The target was the pilus assembly protein PilZ from Bacillaceae.

Target sequence: MLKIGDVINLETSDGNGERLKCKLVERKGNQLYIDYPINAITGRSAYLMLGTELIASFVNKDHNAFHFQTEVTGRVKENIPMISITYPGDNMLIRIQRREFVRVDTSVDVAIHPKQDEFQPIIAVTTDISAGGSAILLPKSTKLKQGQEIVVWFSLPFQNESIEYIKLNAKIIRFIPAENELFLKAPLQFLEIDDATQQTLIRFCFQQQIQLRRKGLITE

Starting minibinder sequence: RARRRIRRLRRRLRRTRHDMSDPAIYRALRAAFRAVARIIKENGGSEEDKERLRSILEELQAIRLPVFERRIRRHERRKRRRRRR

Predicted structure:
């Protein structure tokens, strides 16, 4: 299962979206000792306070992905600086679905509807989309909240100029800064998506990925 | 200047507001909005200019939303007819 030398990804429980990477150095009972984690984007070492709650994930040799909740318990310096974190045991791991959906950076038109008429519908655009989720741009004045469940309609333009419309339920995971100061970026998790809708999204994302790659070759 | 570009964008929105049923016109205007917003971010813009852009976005959303919802309803009706065959 989890073995010395395995790469462990860490994410803070507050959901700010930053991902850290580290390696397992030693395993003793219910404690793991890792090297100092680095931010996967910036490459800088991350400072983790004692008691920080994290979600850890790793992939085993059989290519199965798992995650578990953990907490920073200490700092130790022997041959290298290390951080200790809790480990719940192999039998307490939560398996992550191995298949990853293609995610594309594309702007798709969306209409956001309330589940219970608690707000007037809002039109927005995505920054990216996959079969499991999307991120949308909302004005900073939005009254939508983290954790709110919404109904989202997507207008999916396919390469043959046909437009397919899909409807699904989603949950707003969090709000993060967008490149444009007027907006917030809101990652969404799709809820209870049926097979037909999921296949439509998979097909759309695949076509967009091919189109983006072809565009780069043609604009040369 | 930032004010001139915002003014041109608002004028373009008003000239094309009746054509927002065409998805290509809507997408072109949305792209123009994002281009102006990017230029103002990179070259600096007053809070007044940013508020003017926000007003344009609200106008754009108000015009487009009913059109989008009508297309959704039409699409759903077509699906129901095919299933009844």
């Amino acid at each position: 299962m989890l073995k010395i030398g395995d790469v462990i990804n860490l994410e803070t429980s507050d959901g700010n979206g930053e991902r850290l990477k580290c390696k397992l150095v030693e395993r003793k009972g219910n404690q793991l000792y890792i090297d100092y984690p680095i931010n996967a984007i910036t490459g800088r070492s991350a400072y983790l306070m004692l008691g920080t709650e994290l979600i850890a994930s790793f992939v085993n040799k059989d290519h199965n992905a798992f995650h578990f909740q953990t907490e920073v318990t200490g700092r130790v310096k022997e041959n290298i600086p290390m951080i200790s974190i809790t480990y719940p045991g192999d039998n307490m791991l939560i398996r992550i679905q191995r298949r990853e959906f293609v995610r594309v950076d594309t702007s798709v038109d969306v209409a956001i509807h309330p589940k219970q008429d608690e707000f007037q519908p809002i039109i927005a655009v995505t920054t990216d989309i996959s079969a499991g989720g999307s991120a949308i741009l909302l004005p900073k004045s939005t009254k939508l909240k983290q954790g709110q469940e919404i109904v989202v309609w997507f207008s999916l333009p396919f390469q043959n100029e046909s437009i397919e419309y899909i409807k699904l339920n989603a949950k707003i995971i969090r709000f993060i800064p967008a490149e444009n100061e007027l907006f917030l970026k809101a990652p969404l998790q799709f809820l209870e998506i049926d097979d037909a809708t999921q296949q439509t999204l998979i097909r759309f994302c695949f076509q967009q990925q091919i189109q983006l790659r072809r565009k780069g070759l043609i604009t040369e | 200047r930032a004010r001139r570009r915002i003014r041109r964008l608002r004028r373009r929105l008003r000239r094309t507001r009746h054509d927002m049923s065409d998805p290509a016109i809507y997408r072109a205007l949305r792209a123009a909005f994002r281009a102006v917003a990017r230029i103002i971010k990179e070259n600096g813009g007053s809070e007044e200019d940013k508020e003017r852009l926000r007003s344009i976005l609200e106008e754009l959303q108000a015009i487009r939303l009913p059109v989008f919802e009508r297309r959704i309803r039409r699409h759903e009706r077509r699906k129901r007819r095919r299933r009844r065959r």

All structures were computed, and every outcome rests on scoring those modelled interfaces rather than on a binding measurement.

## Trial 1

Phe68→Met, in helix 3 of the binder, was inferior to the starting design by the score. Phe68 had rested on a broad patch of the target's strands, formed by Asp109, Val110, Ala111, Ile123, Ser155 and Tyr165. Methionine kept the hydrophobic character but replaced a rigid ring with a flexible chain. The mutant could not be placed reliably on the target, so its contacts offered no explanation. The starting sequence remained the working design.

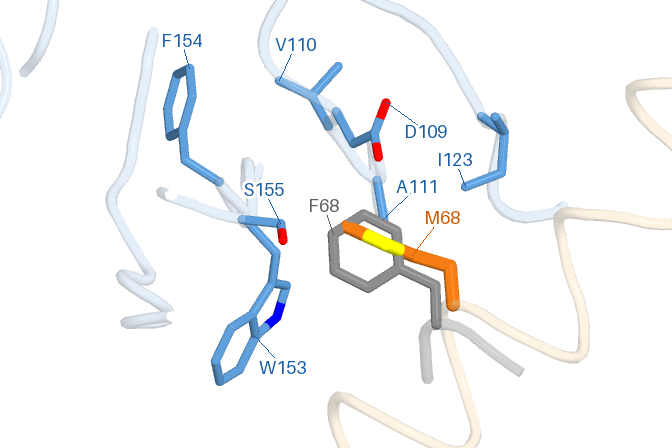
Phe68→Met near target Asp109, Ala111, Ile123 and Ser155, with the old side chain in gray, the new one in orange and target residues in blue. Here and below, any dashes link polar atoms that lie close in one sampled model; the description keeps to bonds found in a majority of the models.

## Trial 2

Arg30→Leu and Lys41→Leu in helix 2, together with Leu53→Tyr in helix 3, lowered predicted affinity. Binder Arg30 had formed a salt bridge with target Asp109 and touched Val125. Lys41 had hydrogen-bonded to the backbone of the target's loop residue Glu179, and Leu53 had met Leu182 in the same loop. Leucine side chains can make neither polar interaction, which may have contributed, but the modelled binding mode was uncertain and no single mutation could be blamed. All were discarded.

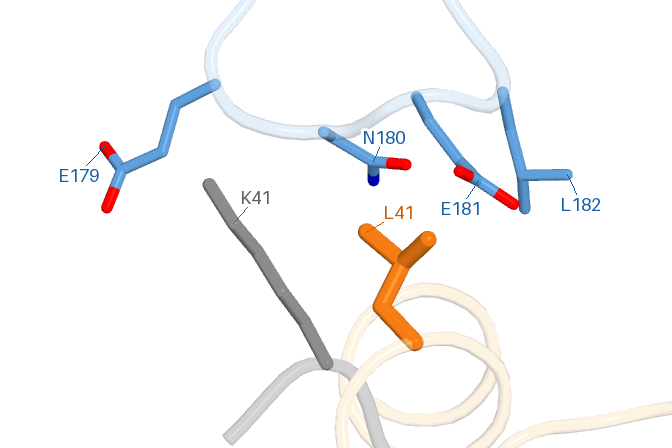
Lys41→Leu beside target Glu179, Asn180, Glu181 and Leu182.

## Trial 3

The helix 3 pair Leu53→Thr and Arg71→Lys proved inferior by the score and was dropped. In the working design, these binder residues lay against target Leu182 and Tyr165, respectively. Threonine offers less nonpolar surface than leucine, while lysine retains arginine's charge without its flat guanidinium group. Either difference could have mattered, but no dependable complex emerged to distinguish them.

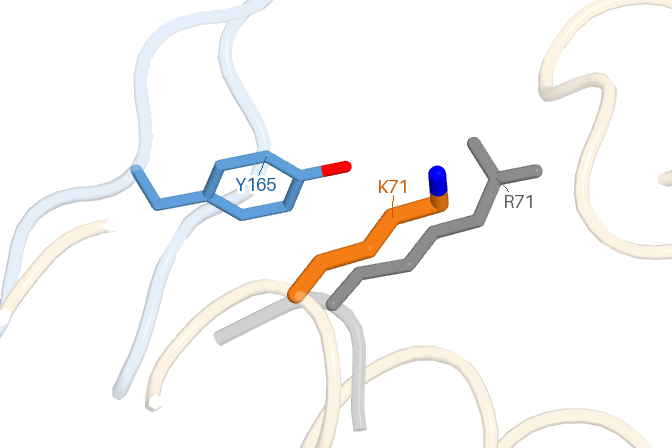
Arg71→Lys next to target Tyr165.

## Trial 4

With Arg64→Leu, Leu65→Lys and Arg71→Glu, all in helix 3, predicted affinity was lower. The original binder side chains had contacted target Ile123, Pro121 and Tyr165, in that order. The mutations removed a charge at position 64, brought one close to the nonpolar proline and reversed the charge at position 71. Poorer chemical matching was a plausible cause, although the mutant's placement was too uncertain to confirm it. The working design was unchanged.

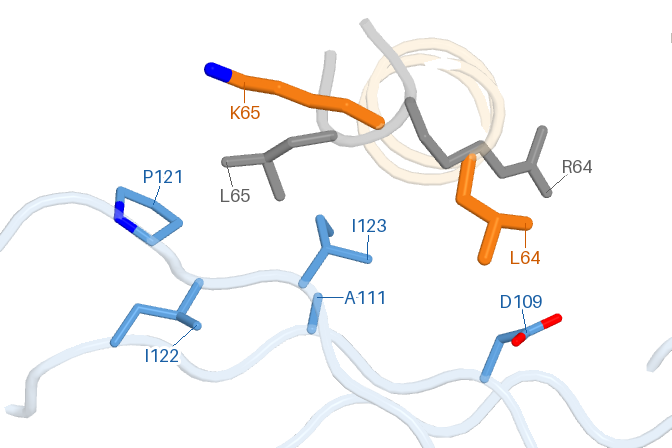
Leu65→Lys and Arg64→Leu near target Asp109, Pro121 and Ile123.

## Trial 5

Leu65→Ile, made alone in helix 3, was inferior by the score and was not kept. Binder Leu65 had leaned on Pro121 in a target loop, whereas the isoleucine variant gave no trustworthy binding geometry. The two side chains match in size and are both hydrophobic, but isoleucine branches closer to the backbone and is somewhat less favorable in helices. The position therefore appeared sensitive to shape.

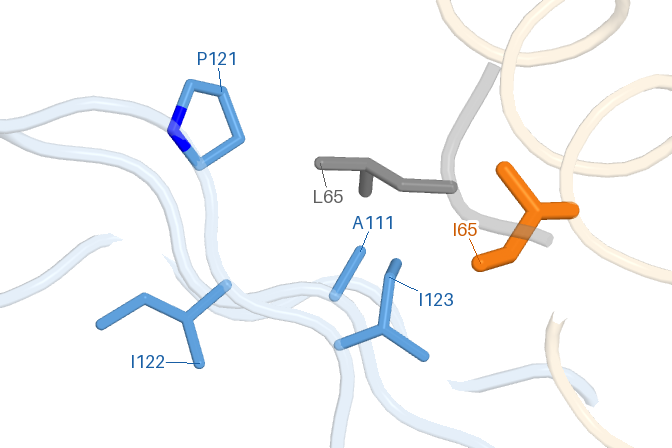
Leu65→Ile beside target Ala111, Pro121, Ile122 and Ile123.

## Trial 6

Ala37→Leu in helix 2 raised predicted affinity. The binder's small alanine had only grazed target Asn180, while leucine reached the ring of target Phe183. Binder Phe33 also gained contact with target Val125, and binder Ile40 with target Asn180 and Leu182. Binder Tyr26 stopped packing against target Asp109, though it was hydrogen-bonded to that residue in the new model. The larger hydrophobic side chain probably filled unused space and seated helix 2 more closely. This variant became the working design.

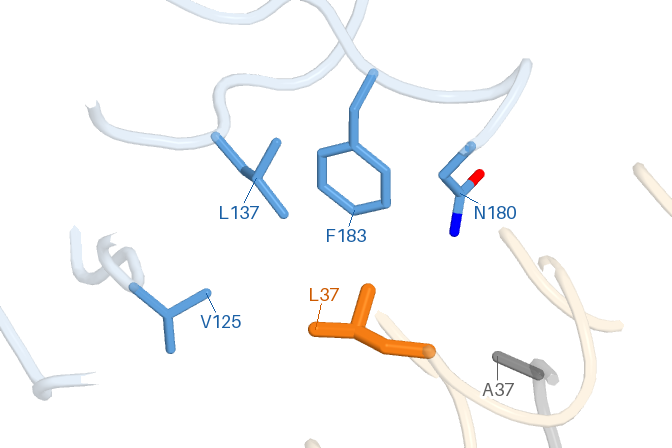
Ala37→Leu near target Val125, Leu137, Asn180 and Phe183, with the old binder superimposed on the new pose.

## Trial 7

Arg54→Asn, Phe68→Trp and Glu69→Met, all in helix 3, made the design far inferior by the score. Binder Arg54 had made only marginal contact with target Leu182, but Phe68 had covered the patch around target Ala111 and Ile123, and Glu69 had hydrogen-bonded to target His113. Tryptophan may have crowded that patch, and methionine was a poor substitute for a carboxylate as a hydrogen-bond partner. Neither idea could be checked, since the prediction did not settle on a credible complex. The set was rejected.

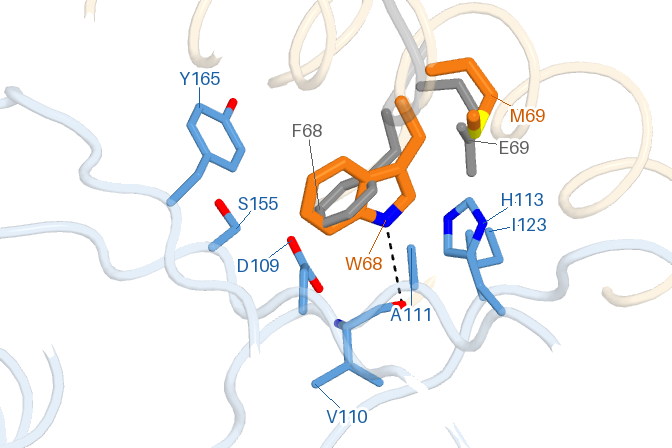
Phe68→Trp and Glu69→Met near target Ala111, His113, Ile123 and Tyr165.

## Trial 8

Predicted affinity was lower after Arg34→Gln in helix 2 was combined with Arg54→Gln and Leu65→Tyr in helix 3. Binder Arg34 had hydrogen-bonded to the backbone of target Ser107, whereas glutamine found no consistent partner. Position 54 stayed peripheral, brushing target Pro139 and Ser141 instead of Leu182. Tyr65 retained leucine's contacts with target Pro121 and Ile123 and added a hydrogen bond to His113.

The binder also shifted. Its Tyr26, Lys41 and Lys50 gained packing against target Asp109, Glu179 and Leu182, respectively, but the Phe33 and Ile40 contacts acquired in trial 6 disappeared. These losses and the missing Ser107 bond may have outweighed the gains, and the mutations were not retained.

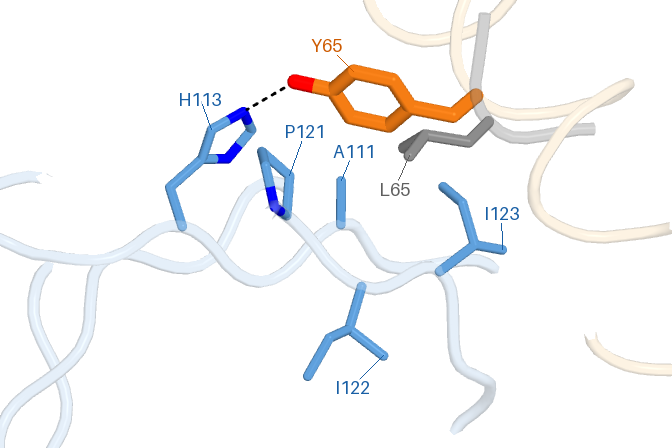
Leu65→Tyr beside target His113, Pro121 and Ile123.

## Trial 9

Tyr26→His and Leu37→Ser in helix 2, with Glu69→Phe in helix 3, gave much lower predicted affinity. Binder Tyr26 had hydrogen-bonded to target Asp109 and Ser155, Leu37 had met target Phe183, and Glu69 had hydrogen-bonded to target His113. Serine removed the hydrophobic bulk favored in trial 6, and phenylalanine could not reproduce the bond to His113. Both were plausible costs, but without a reliable model they could not be separated from the effect of His26. The working design stood.

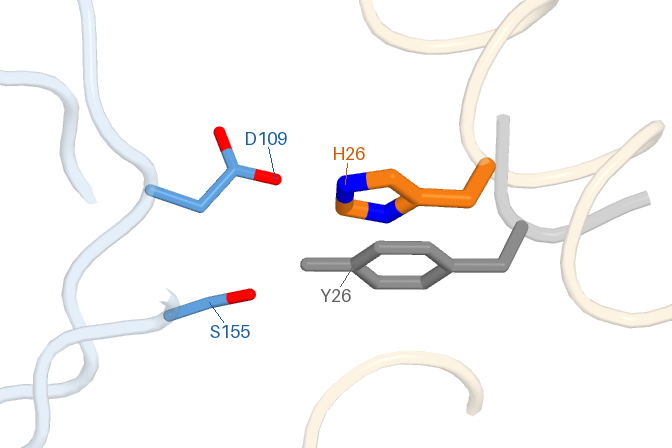
Tyr26→His beside target Asp109 and Ser155.

## Trial 10

The helix 2 mutations Tyr26→Leu and Arg34→His were jointly superior by the score. Binder Leu26 gave up tyrosine's hydrogen bonds to target Asp109 and Ser155 and only skimmed Asp109 and Tyr165, so those bonds were evidently dispensable here. Where Arg34 had bonded to the backbone of target Ser107, His34 both hydrogen-bonded to that residue and rested against it. Binder Arg30 gained contact with target Ser107 and Val125, and binder Phe33 with target Phe183. A closer fit along helix 2 may have accounted for the gain, although neither mutation was tested alone. Both were carried forward.

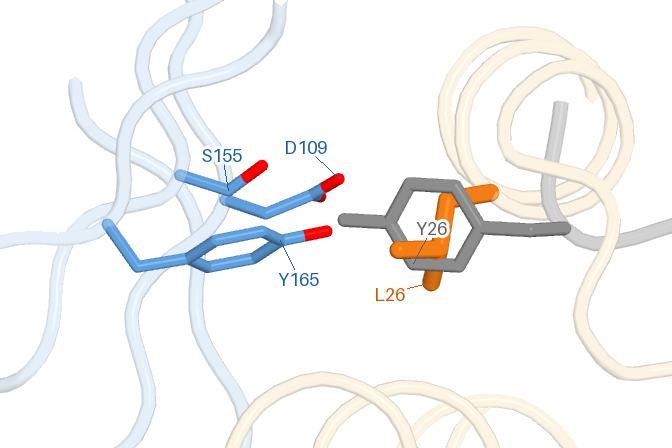
Tyr26→Leu near target Asp109, Ser155 and Tyr165.

## Trial 11

Leu65→Tyr, Phe68→Leu and Glu76→Trp, all in helix 3, lowered predicted affinity and were set aside. Binder Tyr65 touched target Pro121 and Ile123 as leucine had, and Trp76 met target Trp153 as glutamate had, so the added bulk reached no new partners. Leu68 kept target Asp109, Val110 and Ile123 but lost Ala111, Trp153, Ser155 and Tyr165. Binder Ile72 picked up target Tyr165, while the Glu69 hydrogen bond to target His113 and the His75 contact with target Trp153 were lost. Reduced coverage by position 68 was a likely contributor.

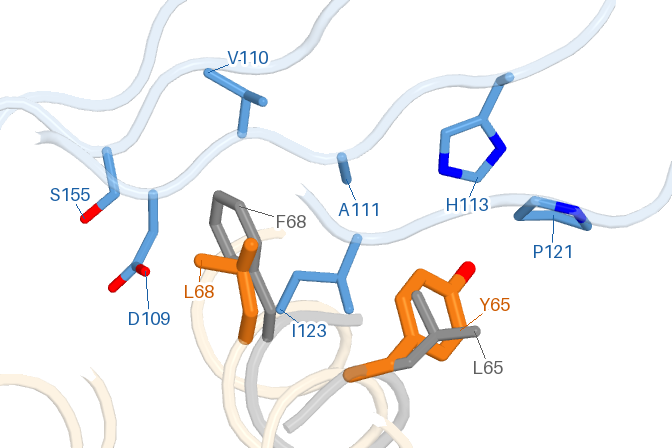
Phe68→Leu and Leu65→Tyr near target Asp109, Val110, Pro121 and Ile123.

## Trial 12

Arg30→Thr in helix 2, Phe68→Met in helix 3 and Arg85→Gln at the binder's C-terminus yielded higher predicted affinity. Thr30 exchanged arginine's salt bridge with target Asp109 for a hydrogen bond and no longer reached Ser107 or Val125. Met68 preserved the phenylalanine's contacts except for target Tyr165, still extending to Trp153 and Ser155. Position 85 had no persistent target contact before or after. Binder Leu26 now sat against target Asp109, and binder Glu69 against target His113.

Because Phe68→Met alone had been inferior in trial 1, its effect seemed to depend on the surrounding sequence, and the gain could not be assigned to it. All three mutations entered the working design.

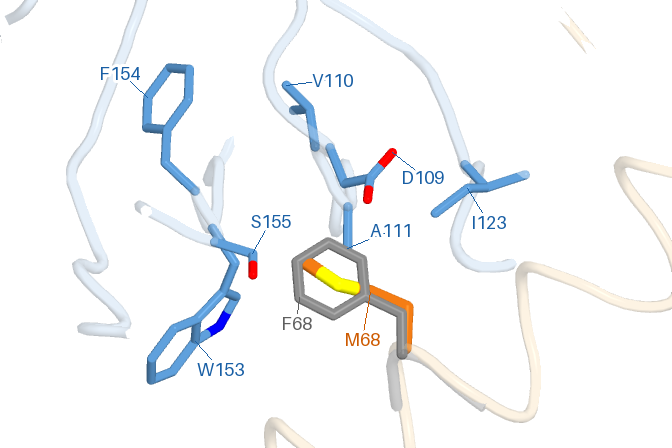
Phe68→Met near target Asp109, Ala111, Ile123, Trp153 and Ser155.

## Trial 13

Ile40→Ser in helix 2, paired with Met68→Ile in helix 3, was inferior by the score. Binder Ser40 hydrogen-bonded to target Asn180 but lost isoleucine's packing against Asn180 and Leu182. Ile68 retained target Asp109, Val110, Ala111 and Ile123 but fell short of Trp153 and Ser155, much as leucine had in trial 11. The new hydrogen bond apparently did not offset the reduced packing at these sites, and neither mutation was kept.

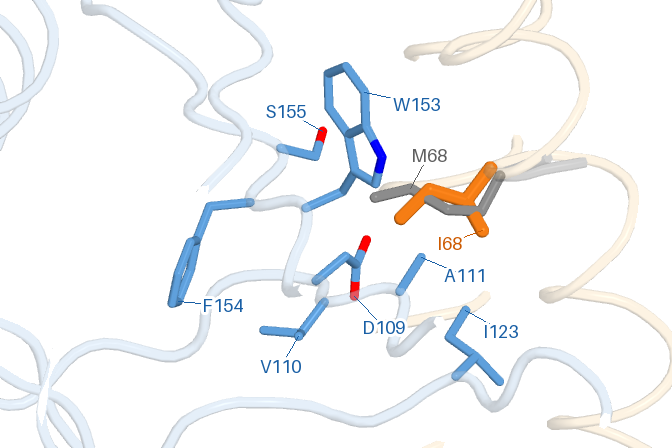
Met68→Ile near target Ala111, Ile123, Trp153 and Ser155.

## Trial 14

Ile39→Ala in helix 2, with Arg71→Gln and His75→Tyr in helix 3, left predicted affinity essentially unchanged. Binder position 39 did not engage the target consistently in either form. Gln71 reproduced arginine's hydrogen bond and packing with target Tyr165, suggesting that a positive charge was unnecessary there. Tyr75 kept histidine's contact with Tyr165 and added a hydrogen bond to its backbone, but lost target Trp153. The exchanges may have balanced out, and the working design was retained without them.

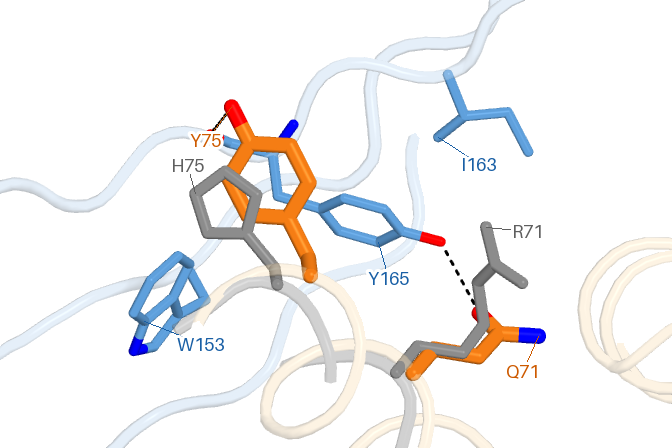
His75→Tyr and Arg71→Gln near target Trp153, Ile163 and Tyr165.

## Trial 15

Leu26→Asp in helix 2 and Leu65→Ile in helix 3 produced a design far inferior by the score. Binder Leu26 had lain against target Asp109, and Leu65 against target Pro121 and Ile123. The mutant had no well-defined position on the target. An aspartate beside Asp109 would be expected to cause repulsion, and Leu65→Ile had already been unfavorable alone in trial 5, so both may have contributed. Neither was adopted.

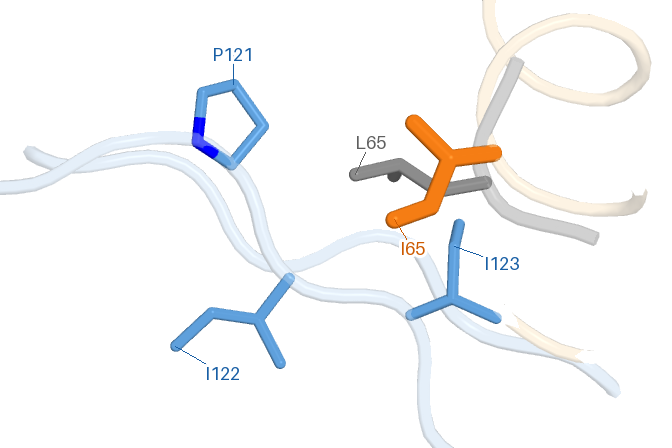
Leu65→Ile beside target Pro121, Ile122 and Ile123.

## Final design

The best design was that of trial 12, carrying Tyr26→Leu, Arg30→Thr, Arg34→His, Ala37→Leu, Phe68→Met and Arg85→Gln. It was far superior to the start by the score, and its interface was predicted with confidence.

Final sequence: RARRRIRRLRRRLRRTRHDMSDPAILRALTAAFHAVLRIIKENGGSEEDKERLRSILEELQAIRLPVMERRIRRHERRKRRRRRQ

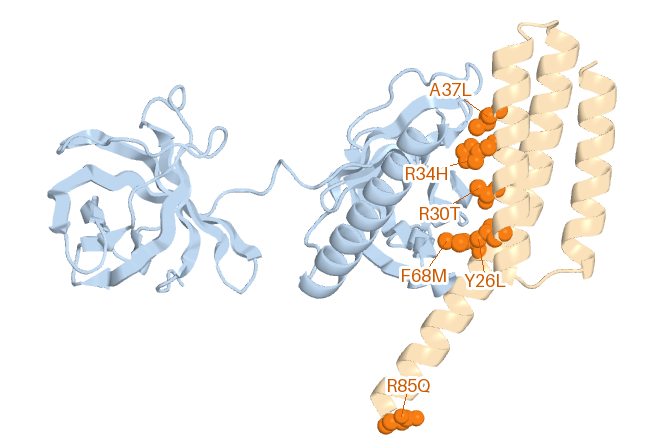
The final complex, with the target in pale blue, the binder in pale orange and side chains differing from the start as orange spheres.

## What the predictions favored

Along binder helix 2, the predictions favored hydrophobic side chains at positions 33, 37 and 40, facing target Val125, Phe183 and Leu182. Leu37 had the clearest support, as the only gain from a single mutation. Polar residues served beside this patch, with Thr30 bonding to target Asp109 and His34 to Ser107. Binder Lys41 and Lys50 formed salt bridges with Glu179 and Glu181 in the target's acidic loop.

Along helix 3, the preferred designs had leucine at position 65, against target Pro121 and Ile123. Position 68 held phenylalanine or, depending on the background, methionine, spanning the target from Asp109 to Trp153 and Ser155. Binder Glu69 supplied a hydrogen bond to target His113, and Arg64 a salt bridge to Asp109. Binder positions 71, 72, 75 and 76 covered target Tyr165 and Trp153, with glutamine at 71 and tyrosine at 75 tolerated together.

The predictions disfavored isoleucine at binder position 65. On weaker evidence from combined mutations, they also argued against lysine or tyrosine at 65, leucine, isoleucine or tryptophan at 68, serine at 37 or 40, nonpolar residues at 69, and an acidic residue at 26, next to target Asp109.